The target is a DUF2188 domain-containing protein from Streptosporangium, and the sequence used may represent a single domain of it.

Target sequence: MTQTKSDSSVSVIPGWRVILSDRGRMWASRVVPFTESQFDAGAERTVDADTLEELRAEVDRQEAVAAGDLRTP

The starting design is a 78-residue minibinder: SRELAQLIQMLQYFIEDITNGYSNPKVLARARRGLAFARGVWEEAEGSPEARKSPELRANIARAKALEAQLAEVLAQQ

The site on the target centres on strand residues I19, W27 and T46, bordered by charged side chains such as E44, R45 and D48, with helical F39 to one side. All structures here are computed, and each effect on binding is a judgement from a modelled interface rather than a measurement. Every step substitutes binder residues in the parent, the best design up to that point.

## Step 1: Q9E+F37Y

The Q9E+F37Y variant is predicted to bind about as well as the parent, which is retained. In helix 1, E9 replaces a hydrogen bond to target R17 with a salt bridge. In helix 2, Y37 still lies against target R23 and W27 and hydrogen-bonds to S21, but loses the packing on S21 and R25. These exchanges may roughly balance.

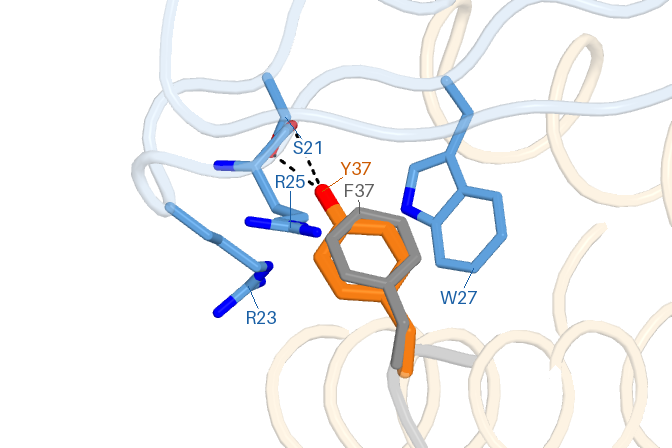
Binder F37Y near target S21, R23, R25 and W27, with the old side chain gray, the new one orange and target residues blue. These views use one predicted model apiece and draw its polar contacts as dashes; the text follows the consensus of the predictions, so the two can differ.

## Step 2: M10Y+R30W

M10Y+R30W seems highly unfavorable to predicted binding and is dropped. In the parent, M10 of helix 1 rests on target I19, W27 and T46, while R30 of helix 2 forms salt bridges with target E44 and D48. The variant cannot be placed reliably. Crowding by the rings and loss of charge are both plausible causes.

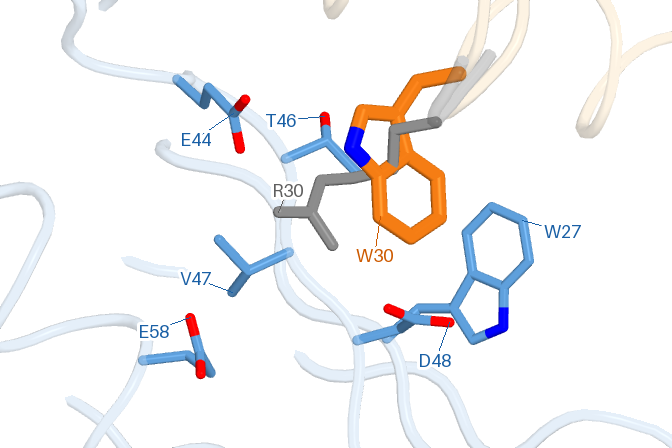
Binder R30W with target W27, E44, T46, V47, D48 and E58.

## Step 3: R30L

Versus the parent, R30L is probably the weaker binder in the model, and it is discarded. Leucine touches target W27 and T46 but gives up both salt bridges, the hydrogen bond to the T46 backbone and contact with V47. Binder F37 also leaves target R23. Hydrophobic contact alone apparently cannot replace arginine beside this acidic patch.

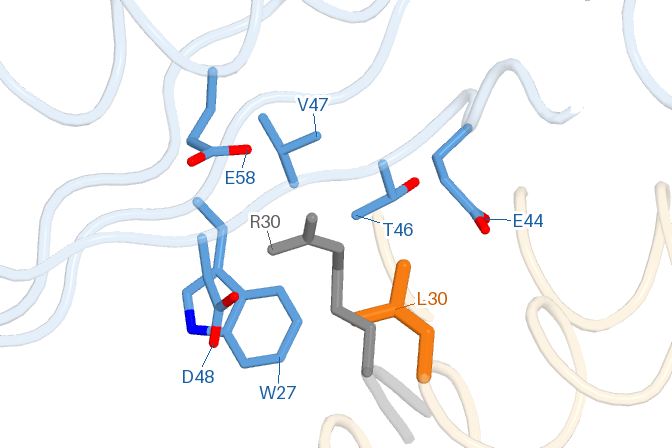
Binder R30L with target W27, E44, T46, V47, D48 and E58.

## Step 4: M10K+R33E

The M10K+R33E variant is expected to bind far more weakly than the parent and is not kept. Its position on the target is uncertain, so explanations rest on the old contacts. K10 would bring a charge to the largely nonpolar surface around target I19 and W27. In helix 2, E33 would remove a like-charge pairing with target R25 but replace the salt bridge to D48 with repulsion.

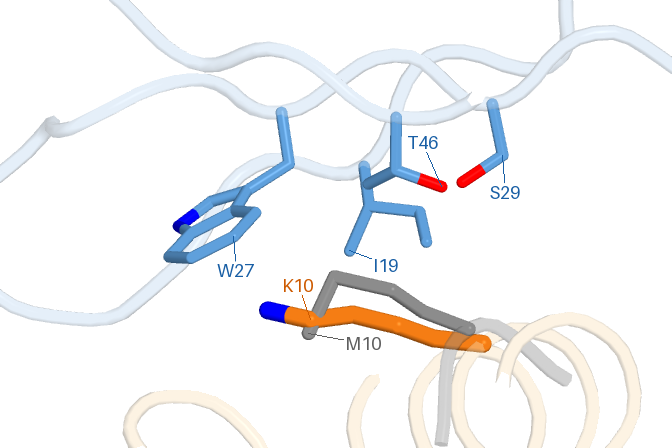
Binder M10K with target I19, W27, S29 and T46.

## Step 5: Y13L

Y13L appears strongly favorable to predicted binding, and the variant becomes the parent. In helix 1, tyrosine contacts target S29 and R45, whereas leucine retains only R45. Elsewhere, binder N24 gains packing on target G42 and a hydrogen bond to the A43 backbone, and binder V27 reaches target E44, although binder F14 loses W27. The smaller side chain may let the binder settle more closely at its loop end.

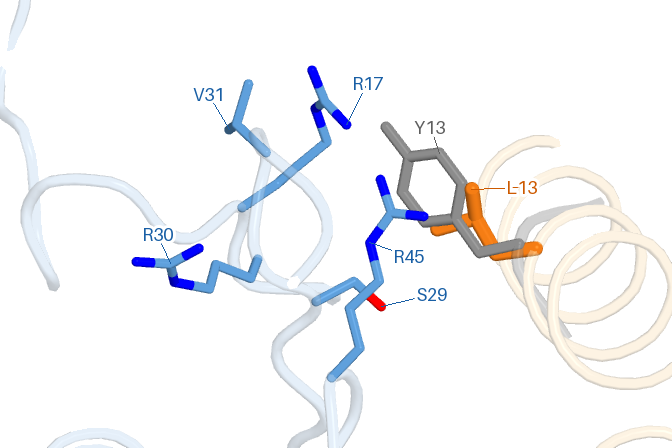
Binder Y13L with target R17, S29, R30, V31 and R45.

## Step 6: Q9Y+Y22W

Against the new parent, Q9Y+Y22W is predicted to be a much weaker binder and is rejected. Y9 packs on and hydrogen-bonds to target R17, which Q9 only grazes. In the loop, W22 keeps the tyrosine's contacts with target E36 and F39. However, binder N24 loses its hydrogen bonds to the target F39 and A43 backbones and its contact with G42. A displaced loop could explain the decline, though neither substitution is isolated.

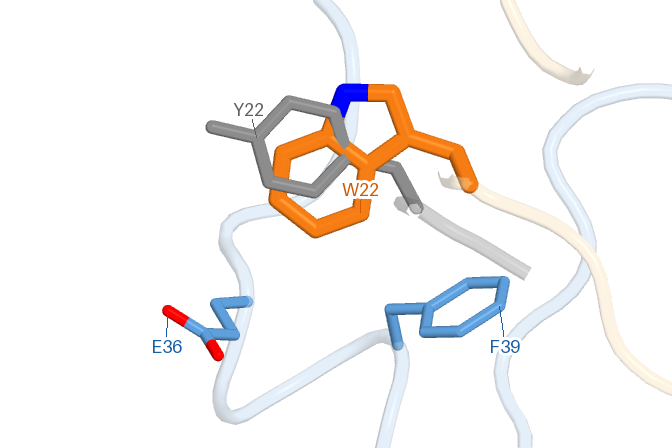
Binder Y22W with target E36 and F39.

## Step 7: R30Y+E44P

The R30Y+E44P variant is predicted to show far weaker binding, so the parent stands. No dependable bound arrangement emerges. Tyrosine cannot reproduce the salt bridges from binder R30 to target E44, D48 and now E58. Proline removes the bridge from binder E44 to target R23 and may also distort helix 2.

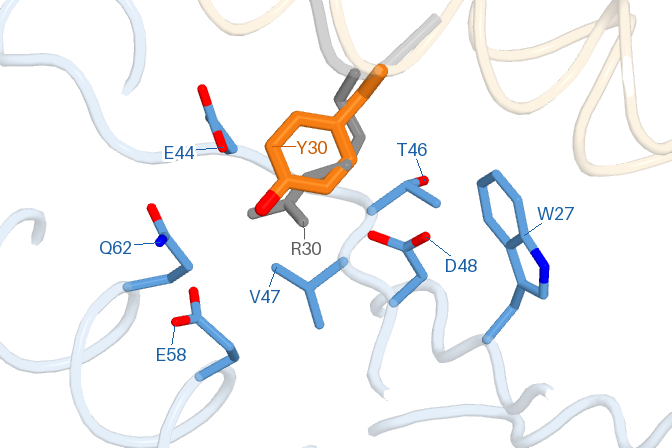
Binder R30Y with target W27, E44, T46, V47, D48, E58 and Q62.

## Step 8: D17E+K26N

D17E+K26N seems unfavorable to modelled binding and is set aside. In helix 1, the longer E17 touches target R45 without forming the aspartate's salt bridge. In helix 2, the shorter, neutral N26 scarcely reaches target E44, against which lysine packs. Either loss could outweigh the contacts that binder F14 and R33 gain with target W27.

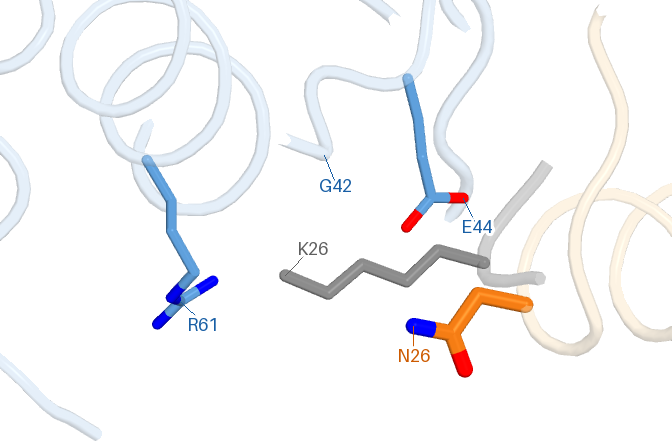
Binder K26N with target G42, E44 and R61.

## Step 9: Y22R

Y22R is probably a weaker binder than the parent, by prediction, and is not adopted. Arginine keeps contact with target F39 and hydrogen-bonds to the F34 backbone, but loses E36. Binder N24 again surrenders its backbone hydrogen bonds and G42 contact, packing on F39 instead. Gains elsewhere, including a bond from binder Q6 to the target V18 backbone, apparently do not compensate.

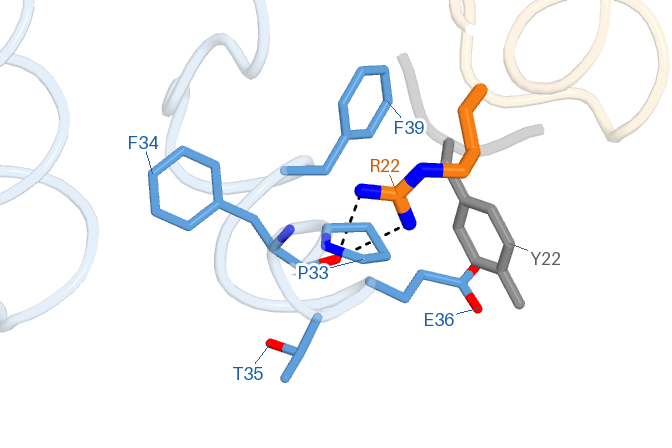
Binder Y22R with target P33, F34, T35, E36 and F39.

## Step 10: Y22R+F37Q

The Y22R+F37Q variant is expected to bind more strongly than the parent, and both substitutions are carried forward. R22 makes the same contacts as in step 9. Where F37 only packs on target S21, R23, R25 and W27, Q37 lies against G24, R25 and W27 and hydrogen-bonds to both the R25 backbone and W27. Because Y22R alone is predicted to weaken binding, the gain points to glutamine, whose amide can both donate and accept hydrogen bonds.

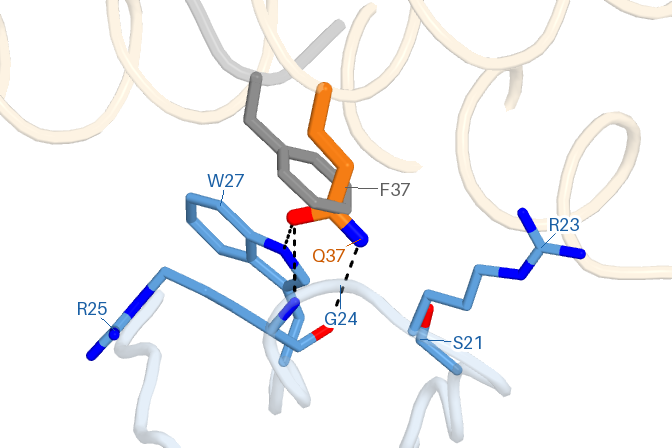
Binder F37Q with target S21, R23, G24, R25 and W27.

## Step 11: L7F+N24R

Placed in this parent, L7F+N24R appears unfavorable to computed binding and is dropped. F7, in helix 1, adds target W27 to the leucine's contact with I19. In the loop, N24 only packs on target F39, whereas R24 also touches G42, hydrogen-bonds to the F39, G42 and A43 backbones and forms a salt bridge with E44. Binder R30, however, loses its bridge to target E58, which may offset these additions.

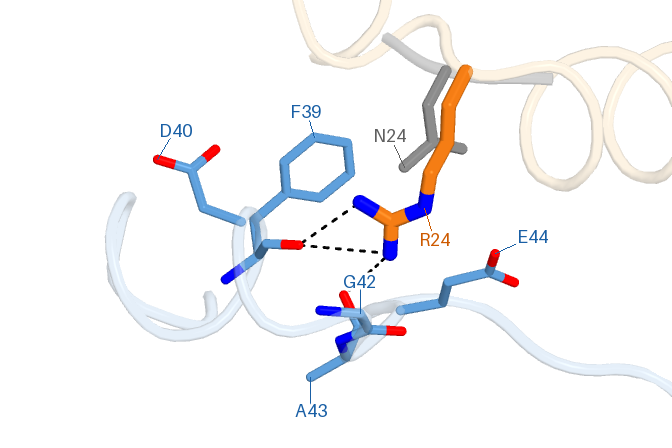
Binder N24R with target F39, D40, G42, A43 and E44.

## Step 12: N24R

Versus the parent, N24R alone is probably an equally good binder in the model, and N24 stays. Arginine makes the same backbone hydrogen bonds and bridge to target E44 as before, so the contacts do not explain the absence of a gain. The comparison implicates L7F in the decline at step 11, perhaps because its ring crowds target I19 and W27.

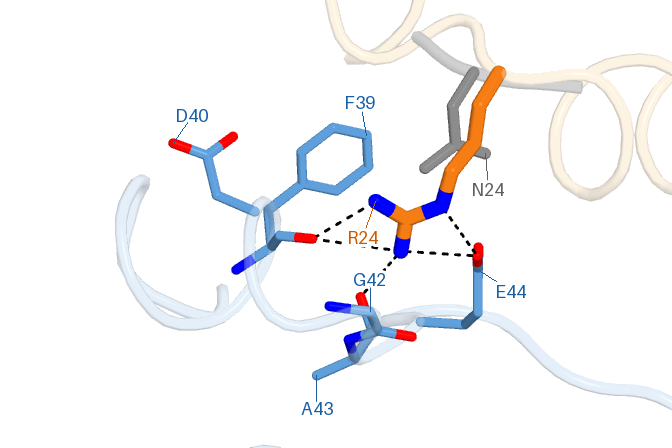
Binder N24R beside target F39, G42, A43 and E44.

## Step 13: D17E+Q37L

The D17E+Q37L variant is expected to bind far more weakly than the parent and is discarded. E17 again fails to form a salt bridge with target R45. L37 cannot make the glutamine's hydrogen bonds and only brushes target S21, R23 and W27, while binder M10 loses target T46. Polar anchors on both helices disappear together, so their shares of the effect are unknown.

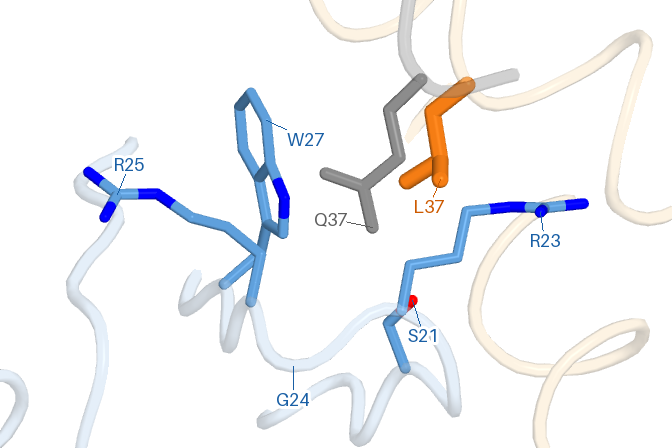
Binder Q37L with target S21, R23, G24, R25 and W27.

## Step 14: E3D+R33G

E3D+R33G seems highly unfavorable to predicted binding and is rejected. Near the start of helix 1, the shorter D3 loses the glutamate's hydrogen bond and packing with target S21. G33 forfeits the bridge to target D48 and most contact with W27, and glycine may loosen helix 2. Binder Q6 and M10 also lose target V18 and T46, respectively, while binder Q37 and V41 gain contacts with target R23, suggesting a shifted fit.

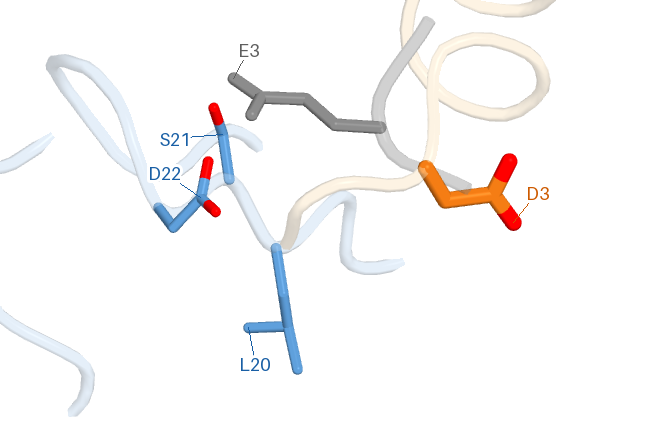
Binder E3D with target L20, S21 and D22.

## Step 15: K26R

K26R is predicted to be as good a binder as the parent, which keeps its lysine. Arginine preserves the packing on target E44 and adds a salt bridge to it, plus a hydrogen bond to the G42 backbone. These bonds may be too exposed to solvent to add much.

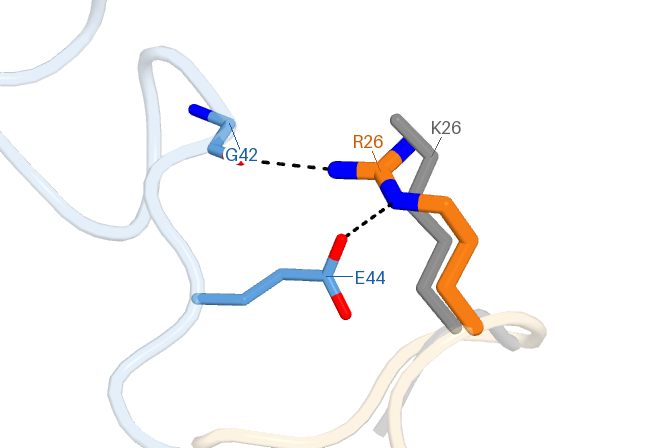
Binder K26R with target G42 and E44.

## Step 16: R22L

The R22L variant is expected to bind on par with the parent and does not replace it. Leucine loses the hydrogen bond to the target F34 backbone but still rests on F39. That bond, and the arginine's charge, therefore seem dispensable here.

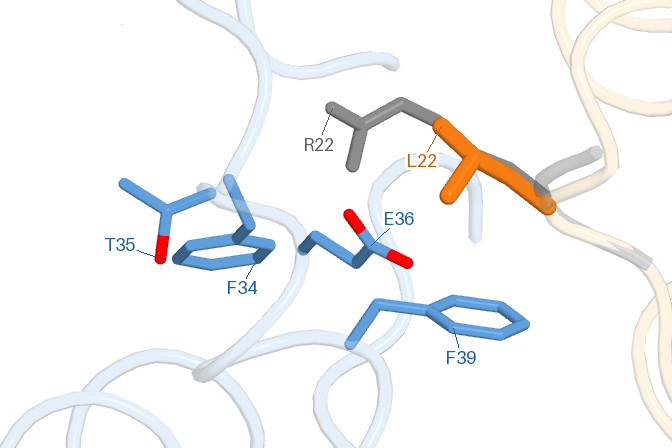
Binder R22L with target F34, T35, E36 and F39.

## Step 17: Q12E+N24R

Q12E+N24R appears inconsequential for predicted binding, and the parent is unchanged. Neither glutamine nor glutamate at position 12 of helix 1 makes lasting contact with the target. R24 repeats its bonds to the target F39, G42 and A43 backbones and to E44, again without evident benefit.

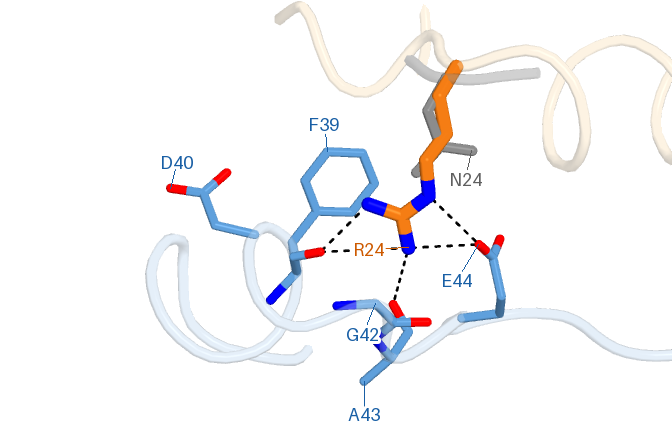
Binder N24R shown with target F39, D40, G42, A43 and E44.

## Final design and interface preferences

The best design is the step 10 variant, Y13L+Y22R+F37Q. Its interface is modelled with confidence, and it is predicted to bind far better than the starting design.

Final sequence: SRELAQLIQMLQLFIEDITNGRSNPKVLARARRGLAQARGVWEEAEGSPEARKSPELRANIARAKALEAQLAEVLAQQ

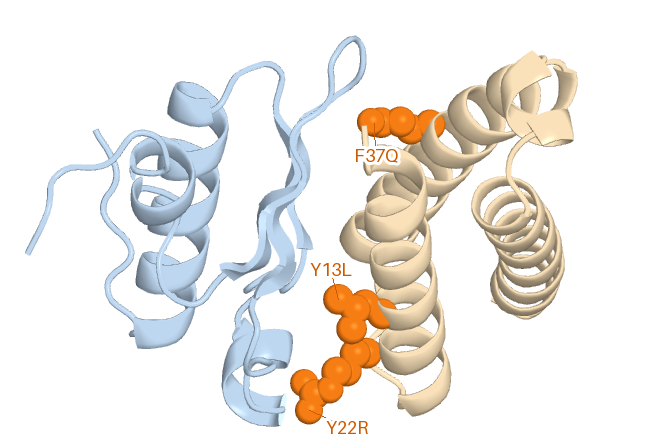
The final complex, with the target pale blue, the binder pale orange and side chains that differ from the start as orange spheres.

The predictions favor a nonpolar centre, with binder L7, M10 and F14 covering target I19, W27 and T46, and leucine rather than tyrosine at binder position 13. Around it, they favor arginine at position 30 for target E44, D48 and E58, and glutamine at 37 for the target R25 backbone and W27. Binder E3, D17, K26 and R33 also appear worth keeping, although the evidence comes from paired substitutions. Position 22 contacts target F39 with every side chain tried, but tyrosine outperforms arginine in the one direct comparison, and leucine matches arginine. Extra hydrogen bonds from arginine at 24 or 26 bring no predicted gain.

The predictions argue against removing the charge at binder position 30 and against phenylalanine at 7. More tentatively, they disfavor a ring or charge at 10, glutamate at 17, an acidic residue at 33, and glycine or proline in helix 2.